Mutating a helical minibinder against a bacterial sugar-phosphate isomerase

The starting design was an 85-residue minibinder that laid two helices against a helical stretch near the end of its target, a bacterial sugar-phosphate isomerase of the RpiB/LacA/LacB family. All structures and binding outcomes here were predicted from a computer model of the interface, and none was measured.

Target sequence: MATVSLGADERTALTDALLAELGQRGHELTLHGALAGSGEEWARVGELVARDVVSGRTATGIACCHTGTGVCIAANKVTGARAALCADAGIALGARRWNDANVLCLSLARTRPGDLPAILDAWFDGGPVDEAERANLAHVGLLERLR

Starting binder sequence: SDEEREELEEQAESHERAIRAYKSLIETLEIVIRELEERRARGGGEDFDDDDEELLEEVKAMLAEAQSDLREVQSKLAKVMAQLA

Along the binder's first helix, Tyr22 rested on the target's Ala135, Leu25 on Ala138 and His139, Thr28 and Leu29 on Leu142, and Val32 on Leu146. From the second helix, Met62 also leaned on the target's Leu142, while Glu58 and Asp69 formed salt bridges to the target's Arg145 and Arg134, respectively. At each step a script mutated the baseline, meaning the best design so far, and the variant was compared with it.

Step 1. When arginine in place of the binder's Ala21, glutamine in place of Leu25 and isoleucine in place of Val59 were applied, binding was predicted to weaken sharply. Leu25 had sat against the target's Ala138 and His139, while Ala21 had grazed Ala135 and Asn136, and Val59 had grazed Leu142. The variant could not be placed reliably on the target, so its contacts were unknown. A polar amide in a hydrophobic seat, or a long arginine where a methyl group had been, might explain the loss. The baseline stood.

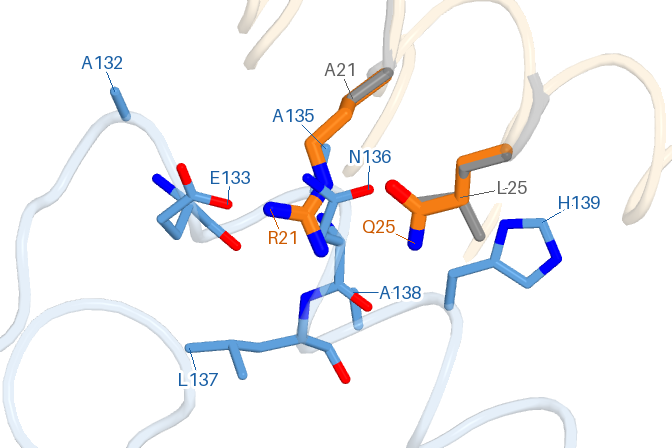
Glutamine in place of Leu25 and arginine in place of Ala21, laid onto the earlier design's pose, with old side chains gray, new ones orange and target residues, including Ala135, Asn136, Ala138 and His139, blue. Only one of the repeated predictions is pictured each time, with dashes for its possible hydrogen bonds; the description keeps to bonds found in a majority of the models.

Step 2. With glutamine in place of Glu6, tryptophan in place of Tyr22 and asparagine in place of Ser24, the design ended up a stronger predicted binder. All three lay on the first helix. Position 6 had no lasting hold on the target before or after, and position 24 still only brushed the target's His139. Trp22, however, covered the target's Arg134 as well as Ala135, and the binder's Leu55 gained packing against Leu146. A broad indole ring suits the flat end and hydrocarbon stem of an arginine, which made tryptophan a plausible contributor, though it was never tested alone. All three mutations were carried forward as the new baseline.

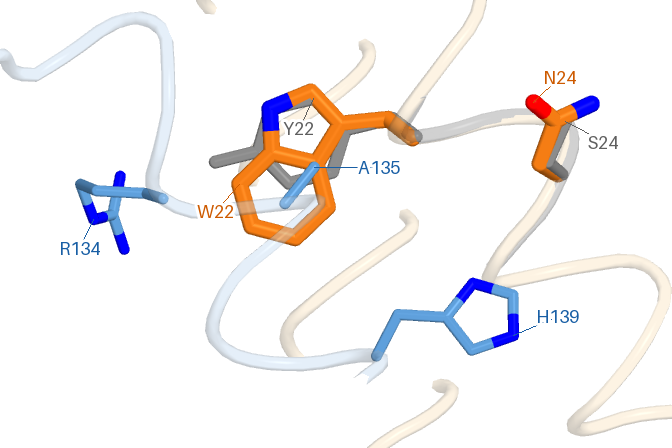
Tryptophan in place of Tyr22 and asparagine in place of Ser24, with the target's Arg134, Ala135 and His139.

Step 3. Introducing isoleucine in place of Ser14, tyrosine in place of Leu55 and leucine in place of Val59 lowered the predicted affinity. On the second helix, Leu55 had nestled against the target's Arg145 and Leu146. Tyr55 instead lay on Arg145 and Arg147 and hydrogen-bonded to their backbone, and the binder's Thr28 gained a hydrogen bond to His139. Positions 14 and 59 stayed at the fringes of the target's Ala132 and Leu142. The new polar contacts may have been poor payment for the hydrophobic contact with Leu146, and the variant was set aside.

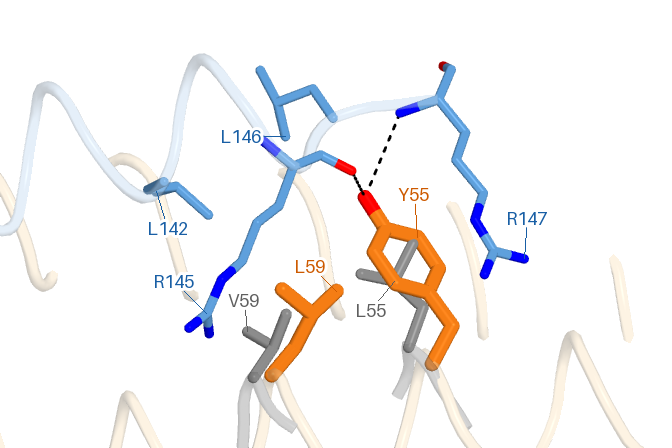
Tyrosine in place of Leu55 and leucine in place of Val59, with the target's Leu142, Arg145, Leu146 and Arg147.

Step 4. The variant with lysine in place of Glu30 showed essentially unchanged predicted binding. This position lay on the first helix, but neither side chain kept in touch with the target, which probably explained why even a reversal of charge mattered so little. The baseline kept Glu30.

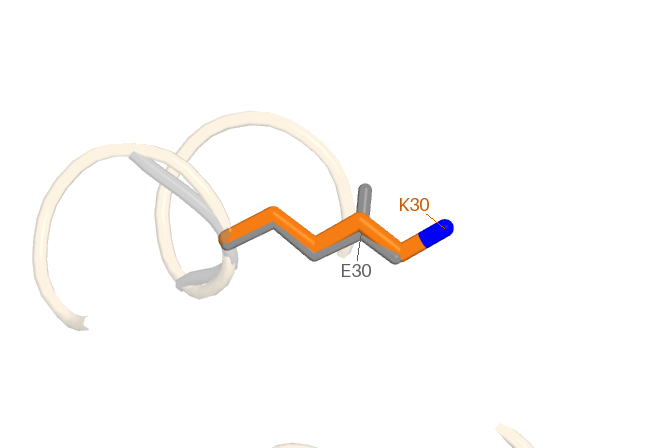
Lysine in place of Glu30, with no target residue near enough to be drawn.

Step 5. When valine in place of Leu29 was applied, the modelled binding persisted at about the same strength. Leu29 had pressed on the target's Leu142, and the shorter valine only just reached it. The binder's Leu25, Thr28 and Met62 also surrounded that leucine in the baseline, so perhaps one contribution could be trimmed at little cost. With nothing gained, Leu29 stayed.

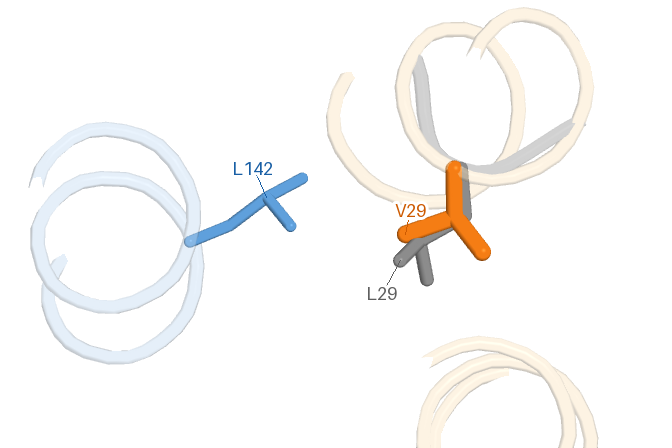
Valine in place of Leu29, with the target's Leu142.

Step 6. With serine in place of Glu65, the design was predicted to bind much like the baseline. From the second helix, Glu65 had only skimmed the target's Arg134, and serine lost even that. Despite their opposite charges, the glutamate and arginine had apparently not been an important pair. The mutation was not kept.

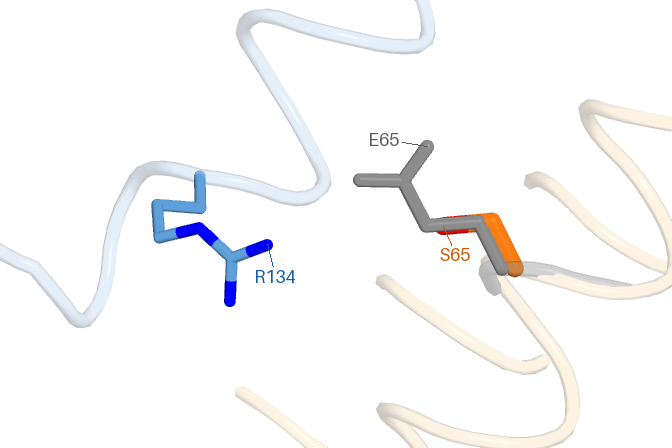
Serine in place of Glu65, with the target's Arg134.

Step 7. Introducing leucine in place of Ala18, phenylalanine in place of Leu29 and asparagine in place of Leu55 cut the predicted affinity steeply. Ala18 had lightly touched the target's Ala132 and Ala135, Leu29 had met Leu142, and Leu55 had met Arg145 and Leu146. No trustworthy arrangement of the complex emerged for the variant. The larger residues at 18 and 29 could have crowded the interface, and asparagine was a poor chemical match for Leu146, but these effects could not be separated. All three were discarded.

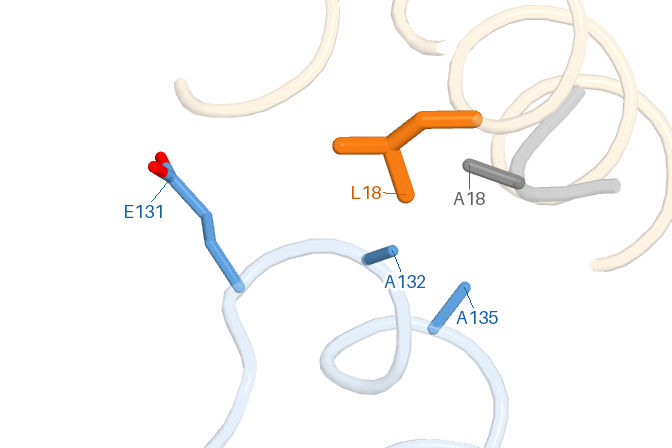
Leucine in place of Ala18, with the target's Glu131, Ala132 and Ala135.

Step 8. The variant with aspartate in place of Ala21, isoleucine in place of Leu29 and phenylalanine in place of Val59 showed much poorer predicted binding. Asp21 grazed the target's Ala135 and Asn136 as alanine had, and Ile29 still packed against Leu142. Phe59 spread over Leu142, Arg145 and Leu146, while the binder's Leu55 lost its contact with Leu146. The contacts alone did not account for so large a drop. One possibility was that position 21 had little tolerance for charge or bulk, which would also fit step 1. The baseline was retained.

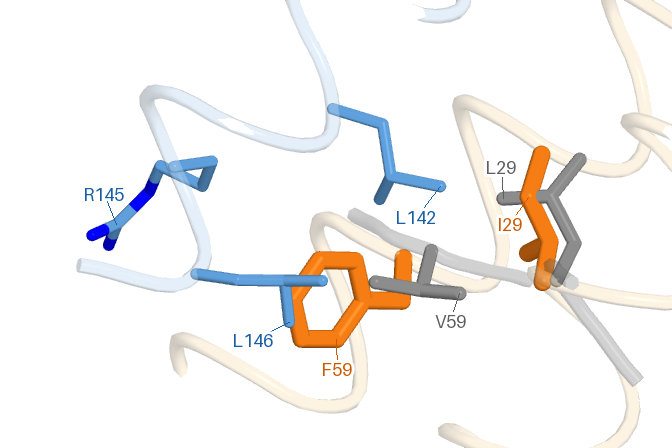
Phenylalanine in place of Val59 and isoleucine in place of Leu29, with the target's Leu142, Arg145 and Leu146.

Step 9. When alanine in place of Leu25 was applied, binding was expected to weaken greatly. In the baseline, Leu25 had reached the target's Ala138, His139 and Leu142 from the middle of the interface, whereas alanine reached only His139. The binder's Trp22 picked up Ala138, but Leu55 came away from Leu146. Because this mutation stood alone, the loss could be assigned to it. The site seemed to need a side chain both large and hydrophobic, consistent with the result for the glutamine-containing variant in step 1. Leu25 stayed.

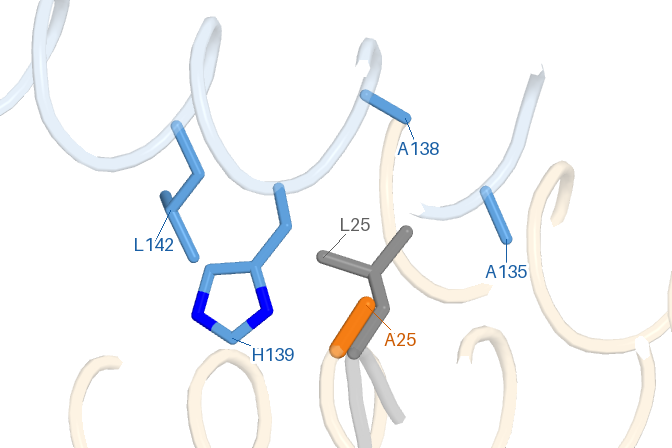
Alanine in place of Leu25, with the target's Ala135, Ala138, His139 and Leu142.

Step 10. With phenylalanine in place of Leu55, tyrosine in place of Glu58 and arginine in place of Glu65, the design ended up a weaker predicted binder. Phe55 preserved the packing on the target's Arg145 and Leu146, and Arg65 made no lasting contact. Tyr58 lay against Arg145 but could not supply the glutamate's salt bridge. Elsewhere, the binder's Thr28 gained a hydrogen bond to His139 and Met62 gained packing on Ala138. The missing charge pair was a likely cause, though not an isolated one, and the baseline held.

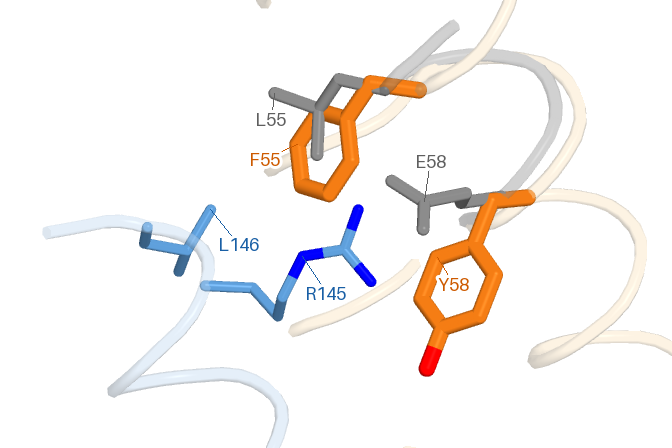
Phenylalanine in place of Leu55 and tyrosine in place of Glu58, with the target's Arg145 and Leu146.

Step 11. Introducing glutamate in place of Asp2 kept the predicted affinity about where it was. The mutation preserved the negative charge at the start of the first helix, where neither residue engaged the target. It was not carried forward.

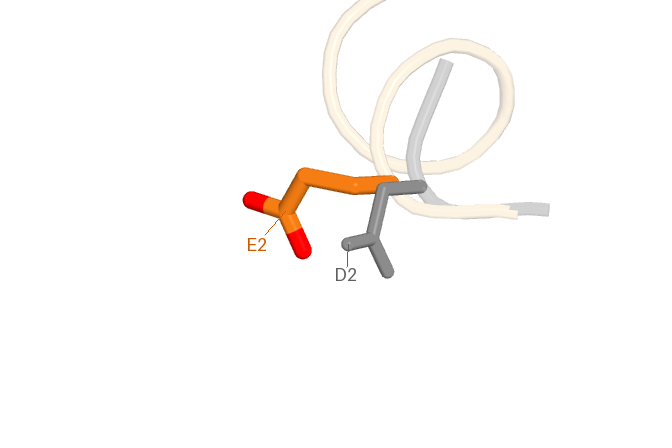
Glutamate in place of Asp2, with no target residue within drawing range.

Step 12. The variant with isoleucine in place of Val32, tyrosine in place of Leu55 and tyrosine in place of Glu65 showed far poorer predicted binding. Val32 and Leu55 had both covered the target's Leu146. Now Ile32 turned to Leu142, and Tyr55 left Arg145 and Leu146 for Arg147. Tyr65 found no stable partner, while the binder's Asp51 gained a backbone hydrogen bond with Arg147. As in step 3, uncovering Leu146 may have cost more than contacts with the target's terminal arginine returned. The baseline remained.

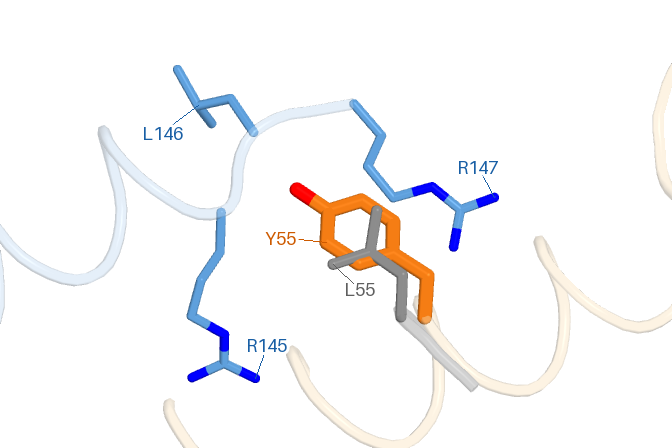
Tyrosine in place of Leu55, with the target's Arg145, Leu146 and Arg147.

Step 13. When tryptophan in place of Asp69 was applied, the computed binding stayed roughly level. The salt bridge from the second helix to the target's Arg134 gave way to packing against the same residue. Arginine can pair with a carboxylate or lie against an aromatic ring, so either the two were comparable here or this position contributed little. Asp69 was kept.

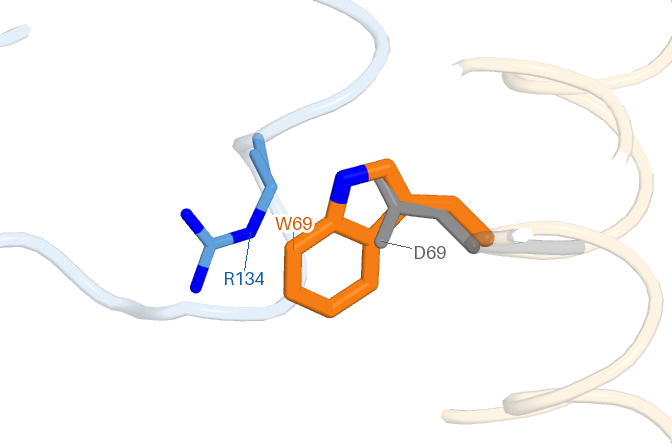
Tryptophan in place of Asp69, with the target's Arg134.

Step 14. With tyrosine in place of Arg17, the design ended up a stronger predicted binder. Arg17, on the first helix, had made no persistent contact with the target. Tyr17 packed against the target's Ala132 and Glu133 and hydrogen-bonded to Glu133 and Asn136. Its rigid ring and polar hydroxyl appeared to suit this mixed surface better than a flexible arginine had, even with an acidic residue nearby. As the only mutation, it earned the credit, and it joined those from step 2 in the new baseline.

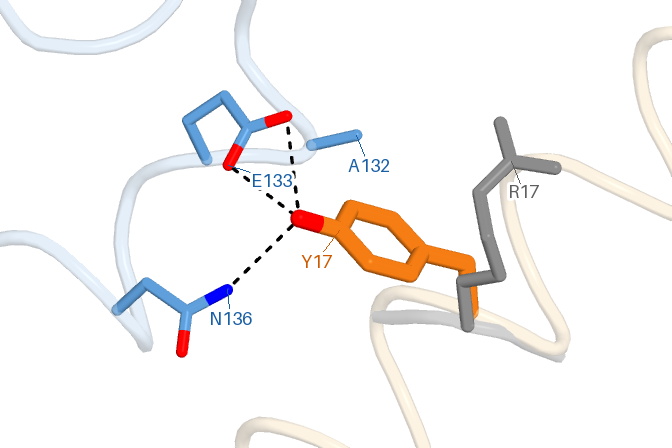
Tyrosine in place of Arg17, with the target's Ala132, Glu133 and Asn136.

Step 15. Introducing arginine in place of Glu7, histidine in place of Asp47 and serine in place of Ala66 left the predicted affinity about the same. These positions lay in the first helix, the connecting loop and the second helix, respectively, and none had a regular partner on the target before or after. The baseline was unchanged.

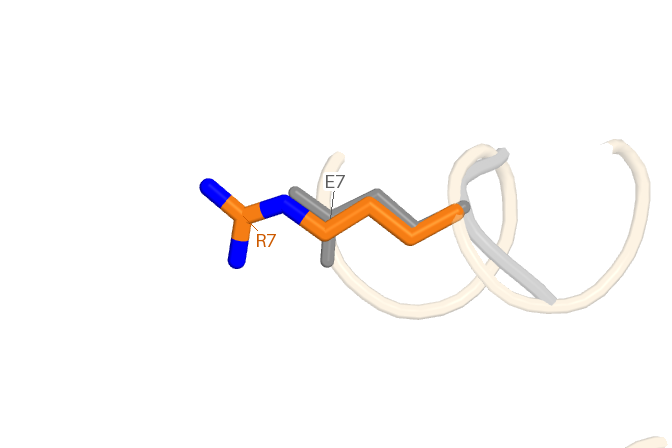
Arginine in place of Glu7, with no target residue close enough to appear.

Step 16. The variant with tyrosine in place of Asn24, tryptophan in place of Glu58 and valine in place of Met62 showed poorer predicted binding. Tyr24 lost asparagine's faint contact with the target's His139, and the short Val62 no longer reached Leu142. Trp58 packed on Leu142 and Arg145, but the salt bridge was gone. As in step 10, an aromatic ring may have been an inadequate substitute for the acid, although losing the methionine could also have mattered. None of the three was kept.

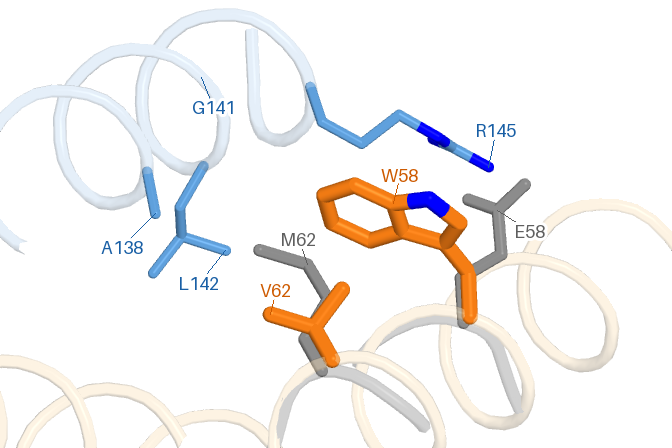
Tryptophan in place of Glu58 and valine in place of Met62, with the target's Ala138, Gly141, Leu142 and Arg145.

Step 17. When alanine in place of Thr28 was applied, the modelled binding held about steady. Thr28 had rested on the target's Leu142, whereas alanine merely brushed Leu142 and His139. Like Leu29, this residue appeared to play a supporting part and could be shortened without much penalty. The baseline kept threonine.

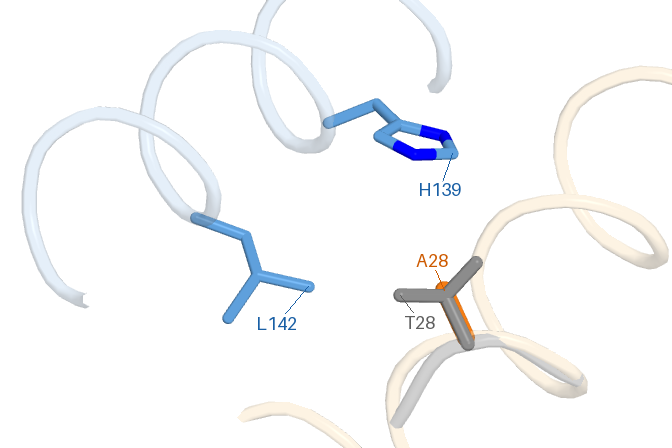
Alanine in place of Thr28, with the target's His139 and Leu142.

Step 18. With asparagine in place of Glu58, the design ended up a weaker predicted binder. The shorter, neutral amide scarcely reached the target's Arg145, so the salt bridge disappeared, and the binder's Leu55 also lost its packing on that arginine. This single mutation supported what steps 10 and 16 had suggested, that position 58 probably needed a negative charge within reach of Arg145. Glu58 stayed.

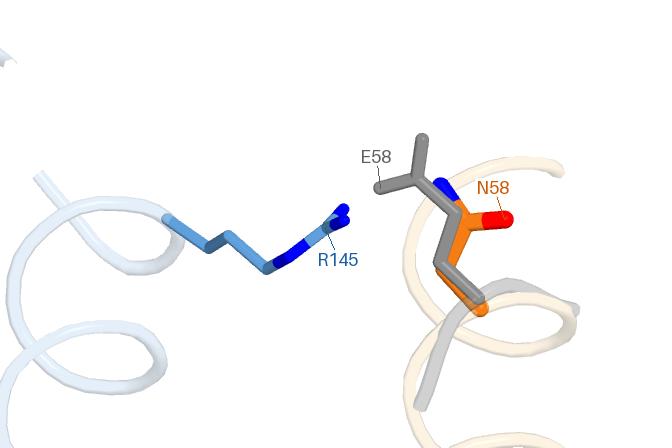
Asparagine in place of Glu58, with the target's Arg145.

The best design overall was the baseline set in step 14. It carried glutamine in place of Glu6, tyrosine in place of Arg17, tryptophan in place of Tyr22 and asparagine in place of Ser24. Its interface was modelled with confidence, and it was predicted to bind far better than the starting design.

Final binder sequence: SDEERQELEEQAESHEYAIRAWKNLIETLEIVIRELEERRARGGGEDFDDDDEELLEEVKAMLAEAQSDLREVQSKLAKVMAQLA

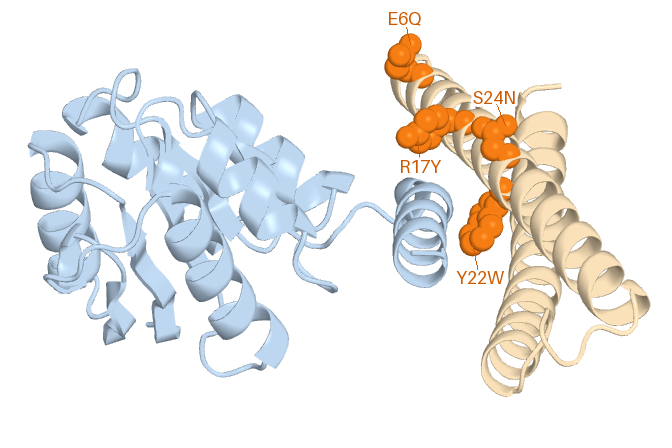
The whole final complex, with the target pale blue, the binder pale orange and the side chains that differ from the start shown as orange spheres.

What the predictions favored, then, was hydrophobic cover along the target's helical stretch, with well-placed polar partners toward its ends. The clearest evidence supported a large aliphatic leucine at binder position 25 over the target's Ala138 and His139, glutamate at 58 facing Arg145, and tyrosine at 17 against Ala132, Glu133 and Asn136. Evidence from combined mutations pointed to tryptophan at 22 over Arg134 and Ala135, Val32 and Leu55 on Leu146, Met62 on Leu142, and small alanines at 18 and 21. Positions 28 and 29 each tolerated a smaller residue, and 69 accepted either an acid or an aromatic ring beside Arg134.

The predictions argued against shrinking Leu25 or removing the charge at 58 and, less certainly, against adding bulk at 18, 21 or 59 or giving up Leu146 to reach Arg147. Additional contacts did not reliably make up for losing well-matched ones, and mutations confined to positions off the interface made little predicted difference.